Biochemist: I'd like to start from the surface this binder covers. The target is a DUF4440 domain-containing protein from Alphaproteobacteria, and the binder is a 91-residue minibinder that lies across several of its helices, a strand and the loops between them. Here are the two chains.
Target sequence: MTQSSHLATLSDLNHNYVRSVDQADVKWFDQHLAQDFMNINPDGSRLDRAGFLAQIGRGSVVKEIREHDVKIRLLGDYAVIHARTSYQKPDGTEGAGWYTDDWQLRPEGWRCVSAHVSRS
Starting binder sequence: SLEERLFEEGSRILRRVEEEVLAEGLTERERAAVERIFELFPAALREYVREAAALIGDDEELERFVRRNLERQARNQREVNEMALERLRAQ
What does that surface offer?

Structural biologist: Mostly small and nonpolar footholds, with charge around them. In the starting model, helix 2 of the binder runs over the target's A50, A54, V61 and P90, and Y48 lies against the target's R58, G59 and V61. The binder's E51 forms a salt bridge with the target's R58 and R119. Helix 3 places N69, Q73 and N76 where their side chains hydrogen-bond to the target's backbone at R58 and G57, then reaches V26, K27 and D30 through E79, V80, M83 and R87. The structures come from computation, and so does the direction of every binding change we discuss; no measurement has confirmed either.

Biochemist: Take E51W and M83K together, one on helix 2 and one on helix 3. Is this mutant predicted to improve on the parent sequence?

Structural biologist: No, it is predicted to be a large step backward, so the parent sequence stays. E51 had its salt bridge with the target's R58 and R119 and also touched V61, while M83 lay against V26, K27 and D30. The mutant's model is too uncertain to say what W51 or K83 touches. Tryptophan has no negative charge to offer two arginines, which may be part of the problem, but the two substitutions can't be separated here.

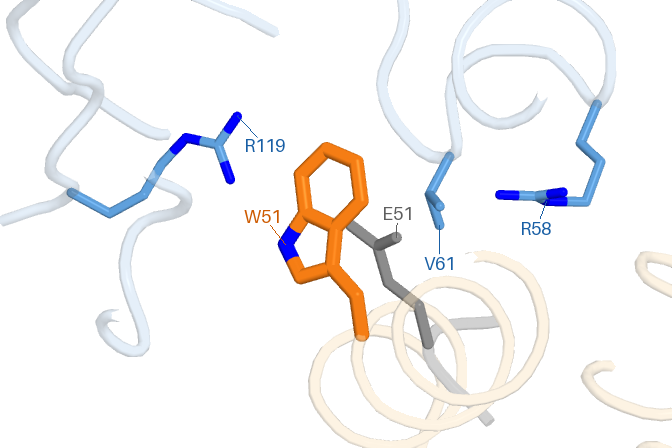
Close-up of E51W with the target's R58, V61 and R119; the old side chain is gray, the new one orange and the target's residues blue. Here and below, any dashes link polar atoms that lie close in one sampled model; the text goes by what most predictions agree on, which may be fewer bonds.

Biochemist: Does Q73A, in the middle of helix 3, raise, lower or preserve binding?

Structural biologist: Lowers it, and by a lot, in the prediction. The parent sequence is unchanged. Q73 hydrogen-bonds through its side chain to the backbone of the target's R58 and also rests against that residue. Alanine's side chain can't make that hydrogen bond, which may contribute. The new interface isn't modelled reliably, though, so the contacts don't settle why the drop is so large.

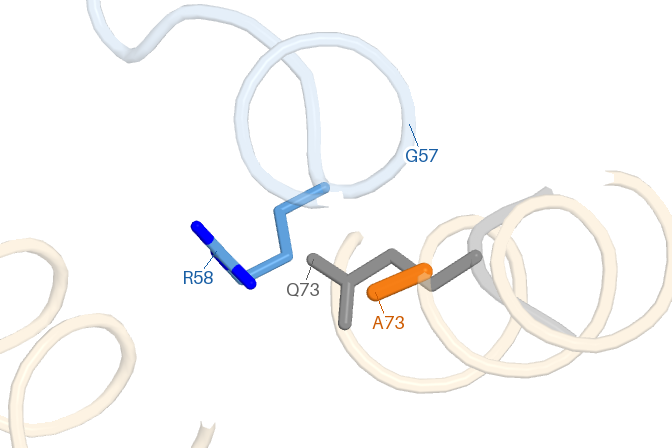
Close-up of Q73A with the target's G57 and R58.

Biochemist: What would you expect from L45F on helix 2?

Structural biologist: Expect stronger binding, probably; the prediction is a plain improvement, and L45F joins the parent sequence. Neither L45 nor F45 has a steady contact with the target. The change shows up next door, where the binder's F41 now meets the target's G57. The larger aromatic ring may act indirectly, through the binder itself, but the contacts don't prove that.

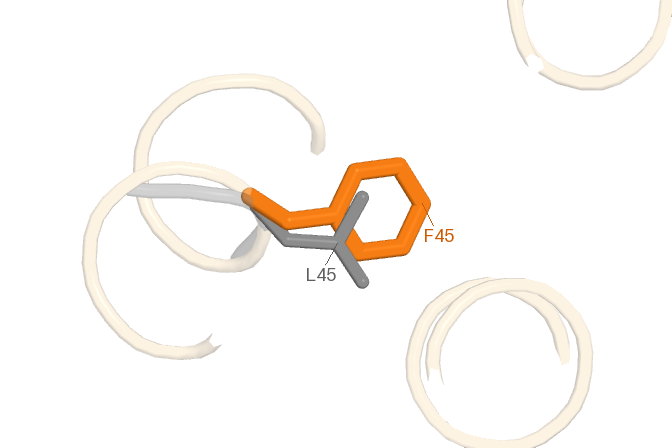
Close-up of L45F, with no target residue close enough to be drawn.

Biochemist: With F45 in place, F41S and Y48V come together on helix 2. Would you estimate that they strengthen, weaken or preserve binding?

Structural biologist: They weaken it greatly, by this estimate, and the parent sequence stays. F41 sits against the target's A54 and G57, and Y48 covers R58, G59 and V61. The pair swaps two aromatic side chains for smaller ones, so lost contact area is a fair inference. The model can't place the new side chains with any certainty, and it doesn't tell us which loss matters more.

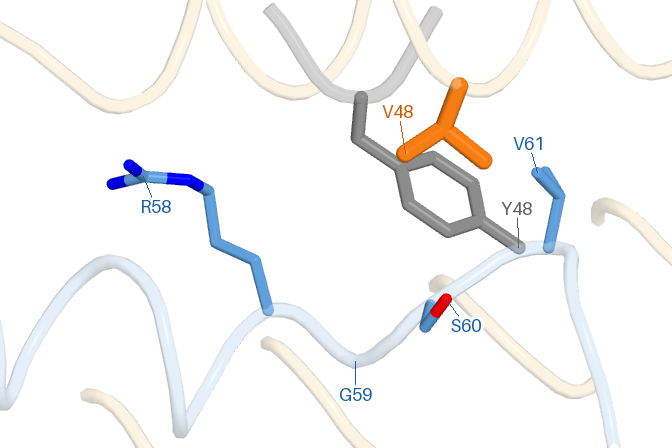
Close-up of Y48V with the target's R58, G59, S60 and V61.

Biochemist: Then F41M on its own. Is that mutant predicted to be better than the parent sequence?

Structural biologist: No, it is predicted to be far worse, and it isn't carried forward. Here the model does show the contacts. M41 still touches the target's A54 but no longer reaches G57, and the binder's E79 loses its contact with V26. Methionine is nonpolar too, so greasiness alone seems not to be enough; the missing aromatic ring is the likelier reason.

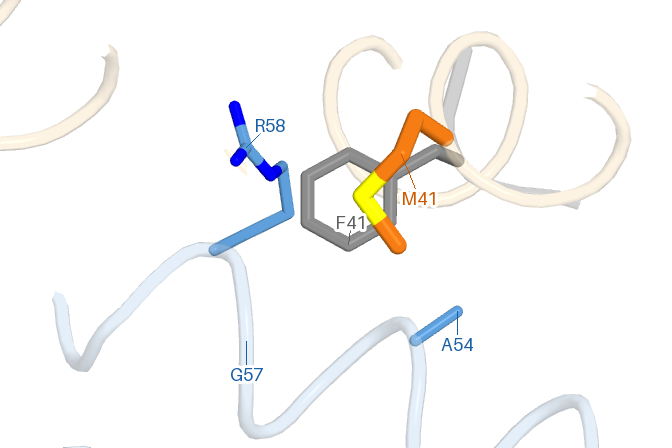
Close-up of F41M with the target's A54, G57 and R58.

Biochemist: Near the start of helix 2, does R36M raise, lower or preserve binding?

Structural biologist: Lowers it, with a large predicted drop, so R36 remains. In the parent sequence, R36 forms a salt bridge with the target's D48. Methionine carries no charge and can't replace that pairing, which probably accounts for some of the loss. Where M36 ends up is not clear from the model.

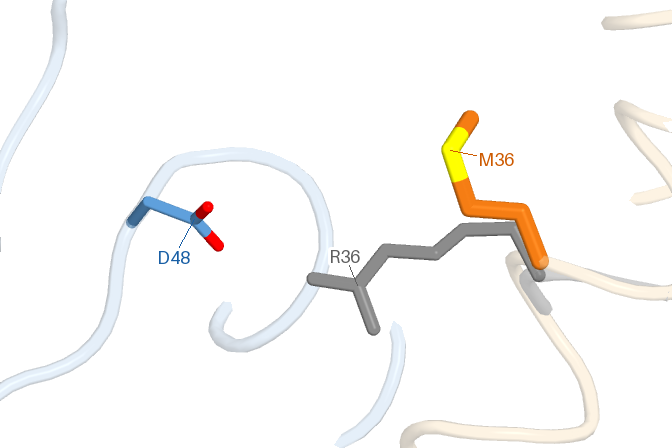
Close-up of R36M, laid onto the earlier design's pose, with the target's D48.

Biochemist: What would you expect if A52E were applied, also on helix 2?

Structural biologist: Expect much weaker binding, likely, and no change to the parent sequence. A52 is a small side chain resting on the target's V61. Glutamate is bigger and charged, a poor match for a nonpolar valine, and that is my inference for the loss. The model gives no dependable contacts for E52.

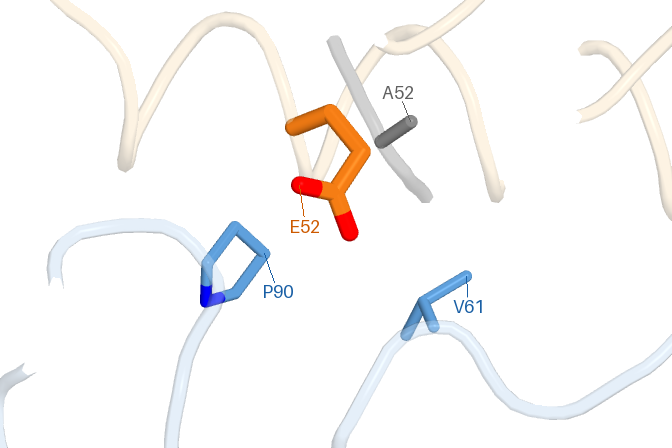
Close-up of A52E with the target's V61 and P90.

Biochemist: Back to position 51, this time with E51I alone. Strengthens, weakens or preserves?

Structural biologist: Weakens, and severely, by this estimate; E51 stays. Isoleucine could in principle suit the target's V61, but it can't form the salt bridge with R58 and R119. Losing the negative charge is the likely reason, and it fits E51W as well. The pose of the mutant is again unreliable.

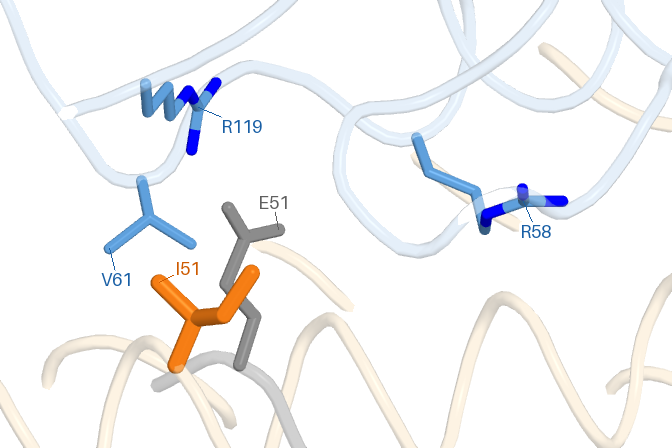
Close-up of E51I with the target's R58, V61 and R119.

Biochemist: On helix 3, is V80F predicted to be an improvement?

Structural biologist: Neither better nor worse: it is predicted to be roughly equal, so V80 is kept. F80 holds on to the target's V26 and adds L53, as a larger nonpolar side chain might. Elsewhere, the binder's R50 gains a salt bridge with D43, while R36 loses its own with D48 and E79 loses V26. Those gains and losses may simply offset each other.

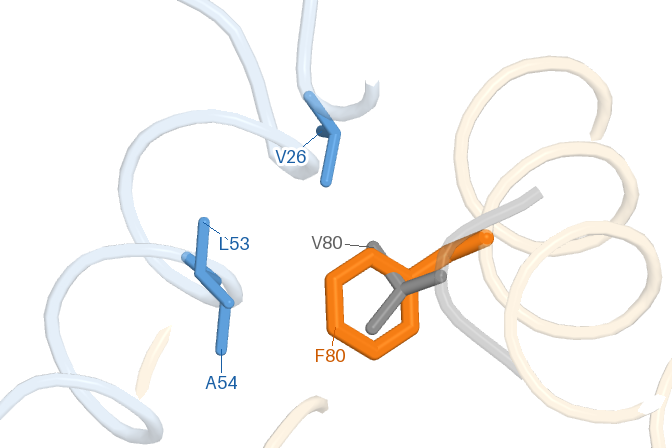
Close-up of V80F with the target's V26, L53 and A54.

Biochemist: Further along helix 3, M83Q and R87L are made together. Do they raise, lower or preserve binding?

Structural biologist: They lower it, by a wide predicted margin, and neither is carried forward. M83 lies against the target's V26, K27 and D30. R87 pairs with D30, although it also sits near the like-charged R49. Leucine can't keep the salt bridge and glutamine is more polar than methionine, so either could hurt. With both changed at once and no trustworthy pose, the blame can't be divided.

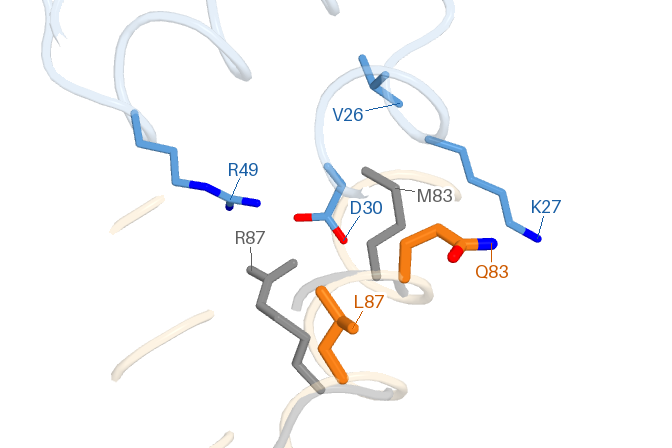
Close-up of M83Q and R87L, laid onto the earlier design's pose, with the target's V26, K27, D30 and R49.

Biochemist: What would you expect from F41L with A44K?

Structural biologist: Expect far weaker binding, likely; the parent sequence is unchanged. F41 rests on the target's A54 and G57, and A44 on A54 and R58. Lysine puts a positive charge where the neighbor is an arginine, and leucine, like methionine, lacks F41's ring. Both are plausible causes, but A44K isn't isolated, and the mutant's contacts can't be read with confidence.

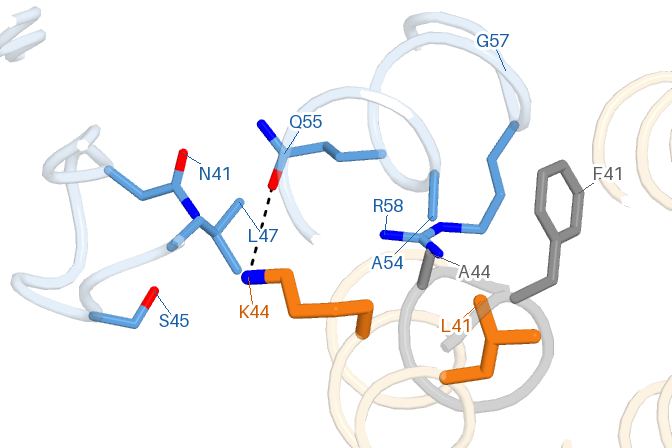
Close-up of F41L and A44K with the target's N41, S45, L47, A54, Q55, G57 and R58.

Biochemist: Two tryptophans on helix 3 next, F65W and V80W. Do they strengthen, weaken or preserve binding?

Structural biologist: They weaken it strongly, by this estimate, so F65 and V80 stay. F65 contacts the target's V61, and V80 contacts V26. Tryptophan is bulkier than either, and crowding is a reasonable guess. V80F was roughly neutral, so added size at 80 isn't always costly, and we can't tell which tryptophan does the harm.

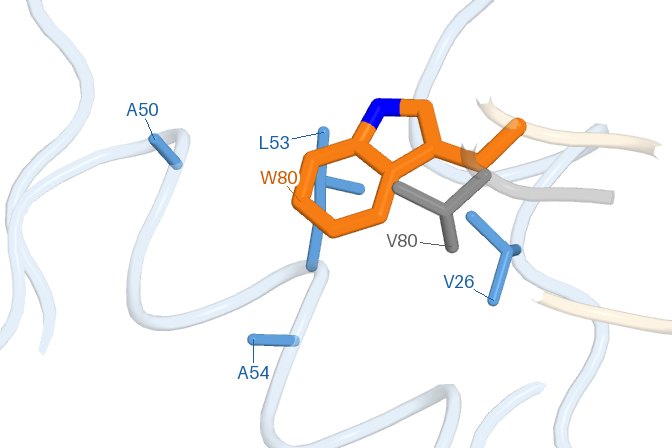
Close-up of V80W with the target's V26, A50, L53 and A54.

Biochemist: Is Y48E, taken alone, predicted to improve on the parent sequence?

Structural biologist: No, it is predicted to be a large step backward, and Y48 remains. The tyrosine covers the target's R58, G59 and V61. A glutamate near R58 might look attractive on charge, yet it gives up the aromatic ring that spans those neighbors. That loss is the simplest inference, and it agrees with the Y48V pair. The model doesn't fix E48 in a reliable position.

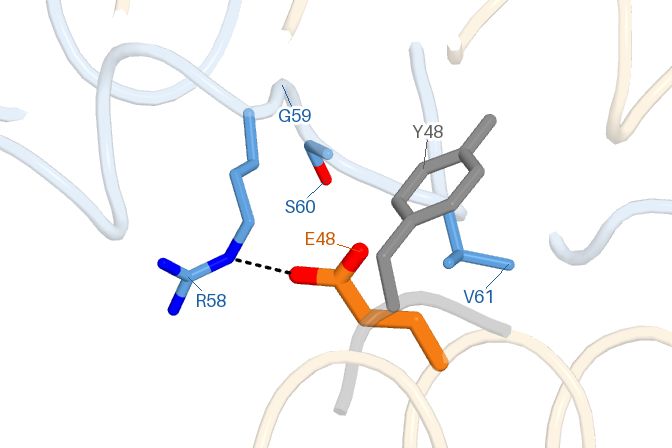
Close-up of Y48E with the target's R58, G59, S60 and V61.

Biochemist: At the end of helix 2, does L55E raise, lower or preserve binding?

Structural biologist: Raises it, and the predicted gain is large, so L55E joins L45F in the parent sequence. The contacts don't explain it well. E55 still touches the target's P90, as L55 did, but now has the like-charged D91 nearby, which should count against it. The binder's N76 gains contact with V26, while A52 loses V61. I'd leave the reason open.

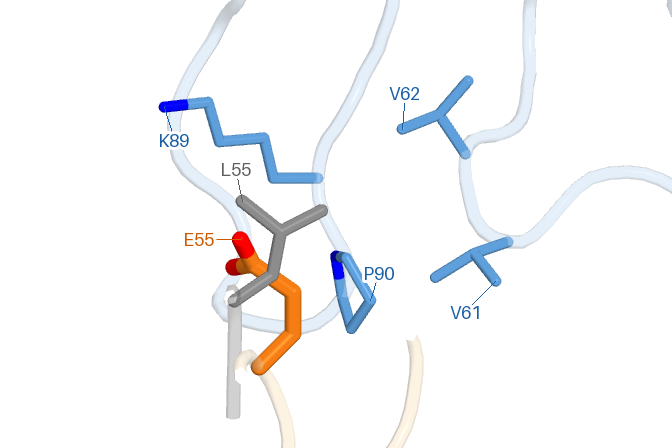
Close-up of L55E with the target's V61, V62, K89 and P90.

Biochemist: On that parent sequence, what would you expect from R36Y?

Structural biologist: Expect much weaker binding, likely, so R36 stays. Y36 does engage the target's D48, with a hydrogen bond and close packing, but the salt bridge is gone. Around it, L40 loses G51, F41 loses G57 and A44 loses R58. A neutral tyrosine can't match arginine's positive charge beside an aspartate, which is also consistent with R36M.

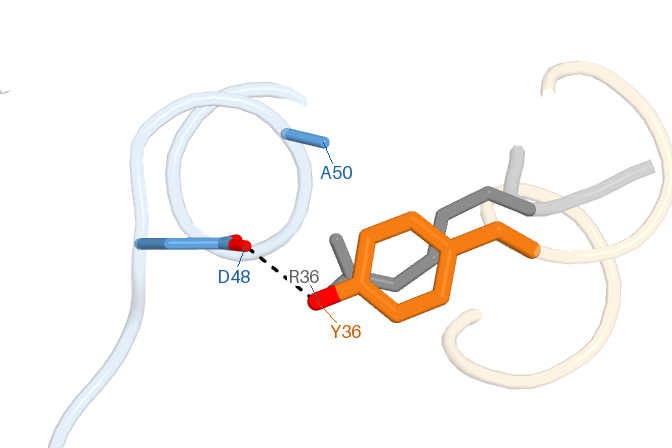
Close-up of R36Y with the target's D48 and A50.

Biochemist: And R64S, at the start of helix 3: strengthens, weakens or preserves?

Structural biologist: Preserves it, more or less, by this estimate, and the parent sequence keeps R64. Neither side chain has a steady contact with the target, which fits a small effect. The binder's R72 does gain a hydrogen bond to the backbone of the target's R58, without any clear predicted benefit.

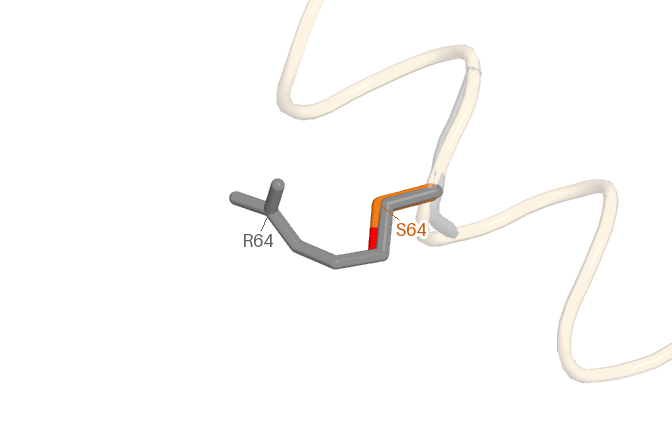
Close-up of R64S, with no target residue close enough to be drawn.

Biochemist: Now Q73P and E79I together, both on helix 3. Is this mutant predicted to be better than the parent sequence?

Structural biologist: Yes, it is predicted to be far better, and both substitutions are carried forward. P73 keeps its contact with the target's R58 but gives up the side-chain hydrogen bond to R58's backbone. I79 touches V26 and K27, where E79 touched only V26. The binder's Y48 also gains S60, and F65 gains P90. A nonpolar isoleucine suits V26 better than a glutamate does, so that is a sensible inference, but neither substitution was tested alone. Since Q73A also lacked the hydrogen bond and fared badly, that bond can't be the whole story at 73.

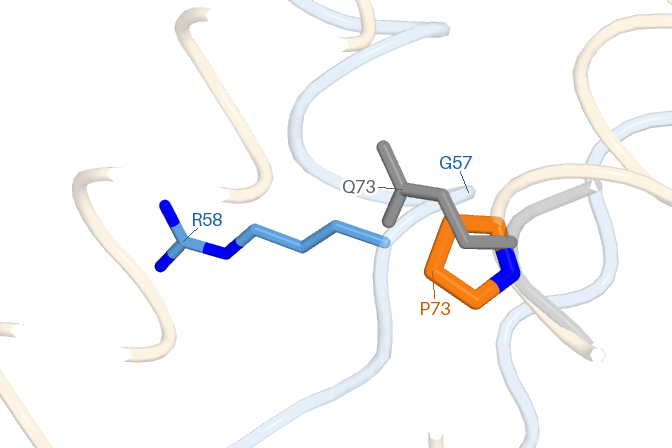
Close-up of Q73P with the target's G57 and R58.

Biochemist: So which sequence stands as the best overall?

Structural biologist: This last one, which carries L45F, L55E, Q73P and E79I and is predicted to bind far better than the starting design.
Best binder sequence: SLEERLFEEGSRILRRVEEEVLAEGLTERERAAVERIFELFPAAFREYVREAAAEIGDDEELERFVRRNLERPARNQRIVNEMALERLRAQ

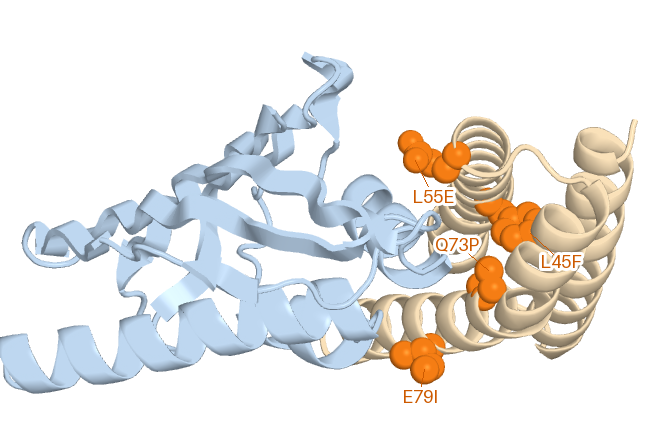
The whole complex, with the target in pale blue, the binder in pale orange, and the side chains that differ from the start as orange spheres.

Biochemist: What, then, does this target want from a binder?

Structural biologist: The predictions favor a few clear things. On helix 2, keep a positive charge at 36 for the target's D48; neither methionine nor tyrosine will do. Keep a negative charge at 51 for R58 and R119, since isoleucine alone was costly there. Keep aromatic rings at 41, over A54 and G57, and at 48, over R58 to V61. Position 52 favors a small nonpolar residue over glutamate, while 55, near P90, favors glutamate over leucine for reasons the contacts don't show.

Biochemist: And helix 3?

Structural biologist: It wants a nonpolar patch facing V26. Valine or phenylalanine serves about equally at 80, and isoleucine at 79 looks promising, though it arrived with proline at 73. At 73, alanine is disfavored and proline is acceptable at least alongside I79. M83 and R87 are best kept for V26, K27 and D30, although each was changed only in company. The same doubt covers A44 and F65. Above all, avoid removing a charge that is paired across the interface, or trading an aromatic contact for a smaller or charged side chain. And look beyond direct contacts: F45 touches nothing on the target, yet it is predicted to help.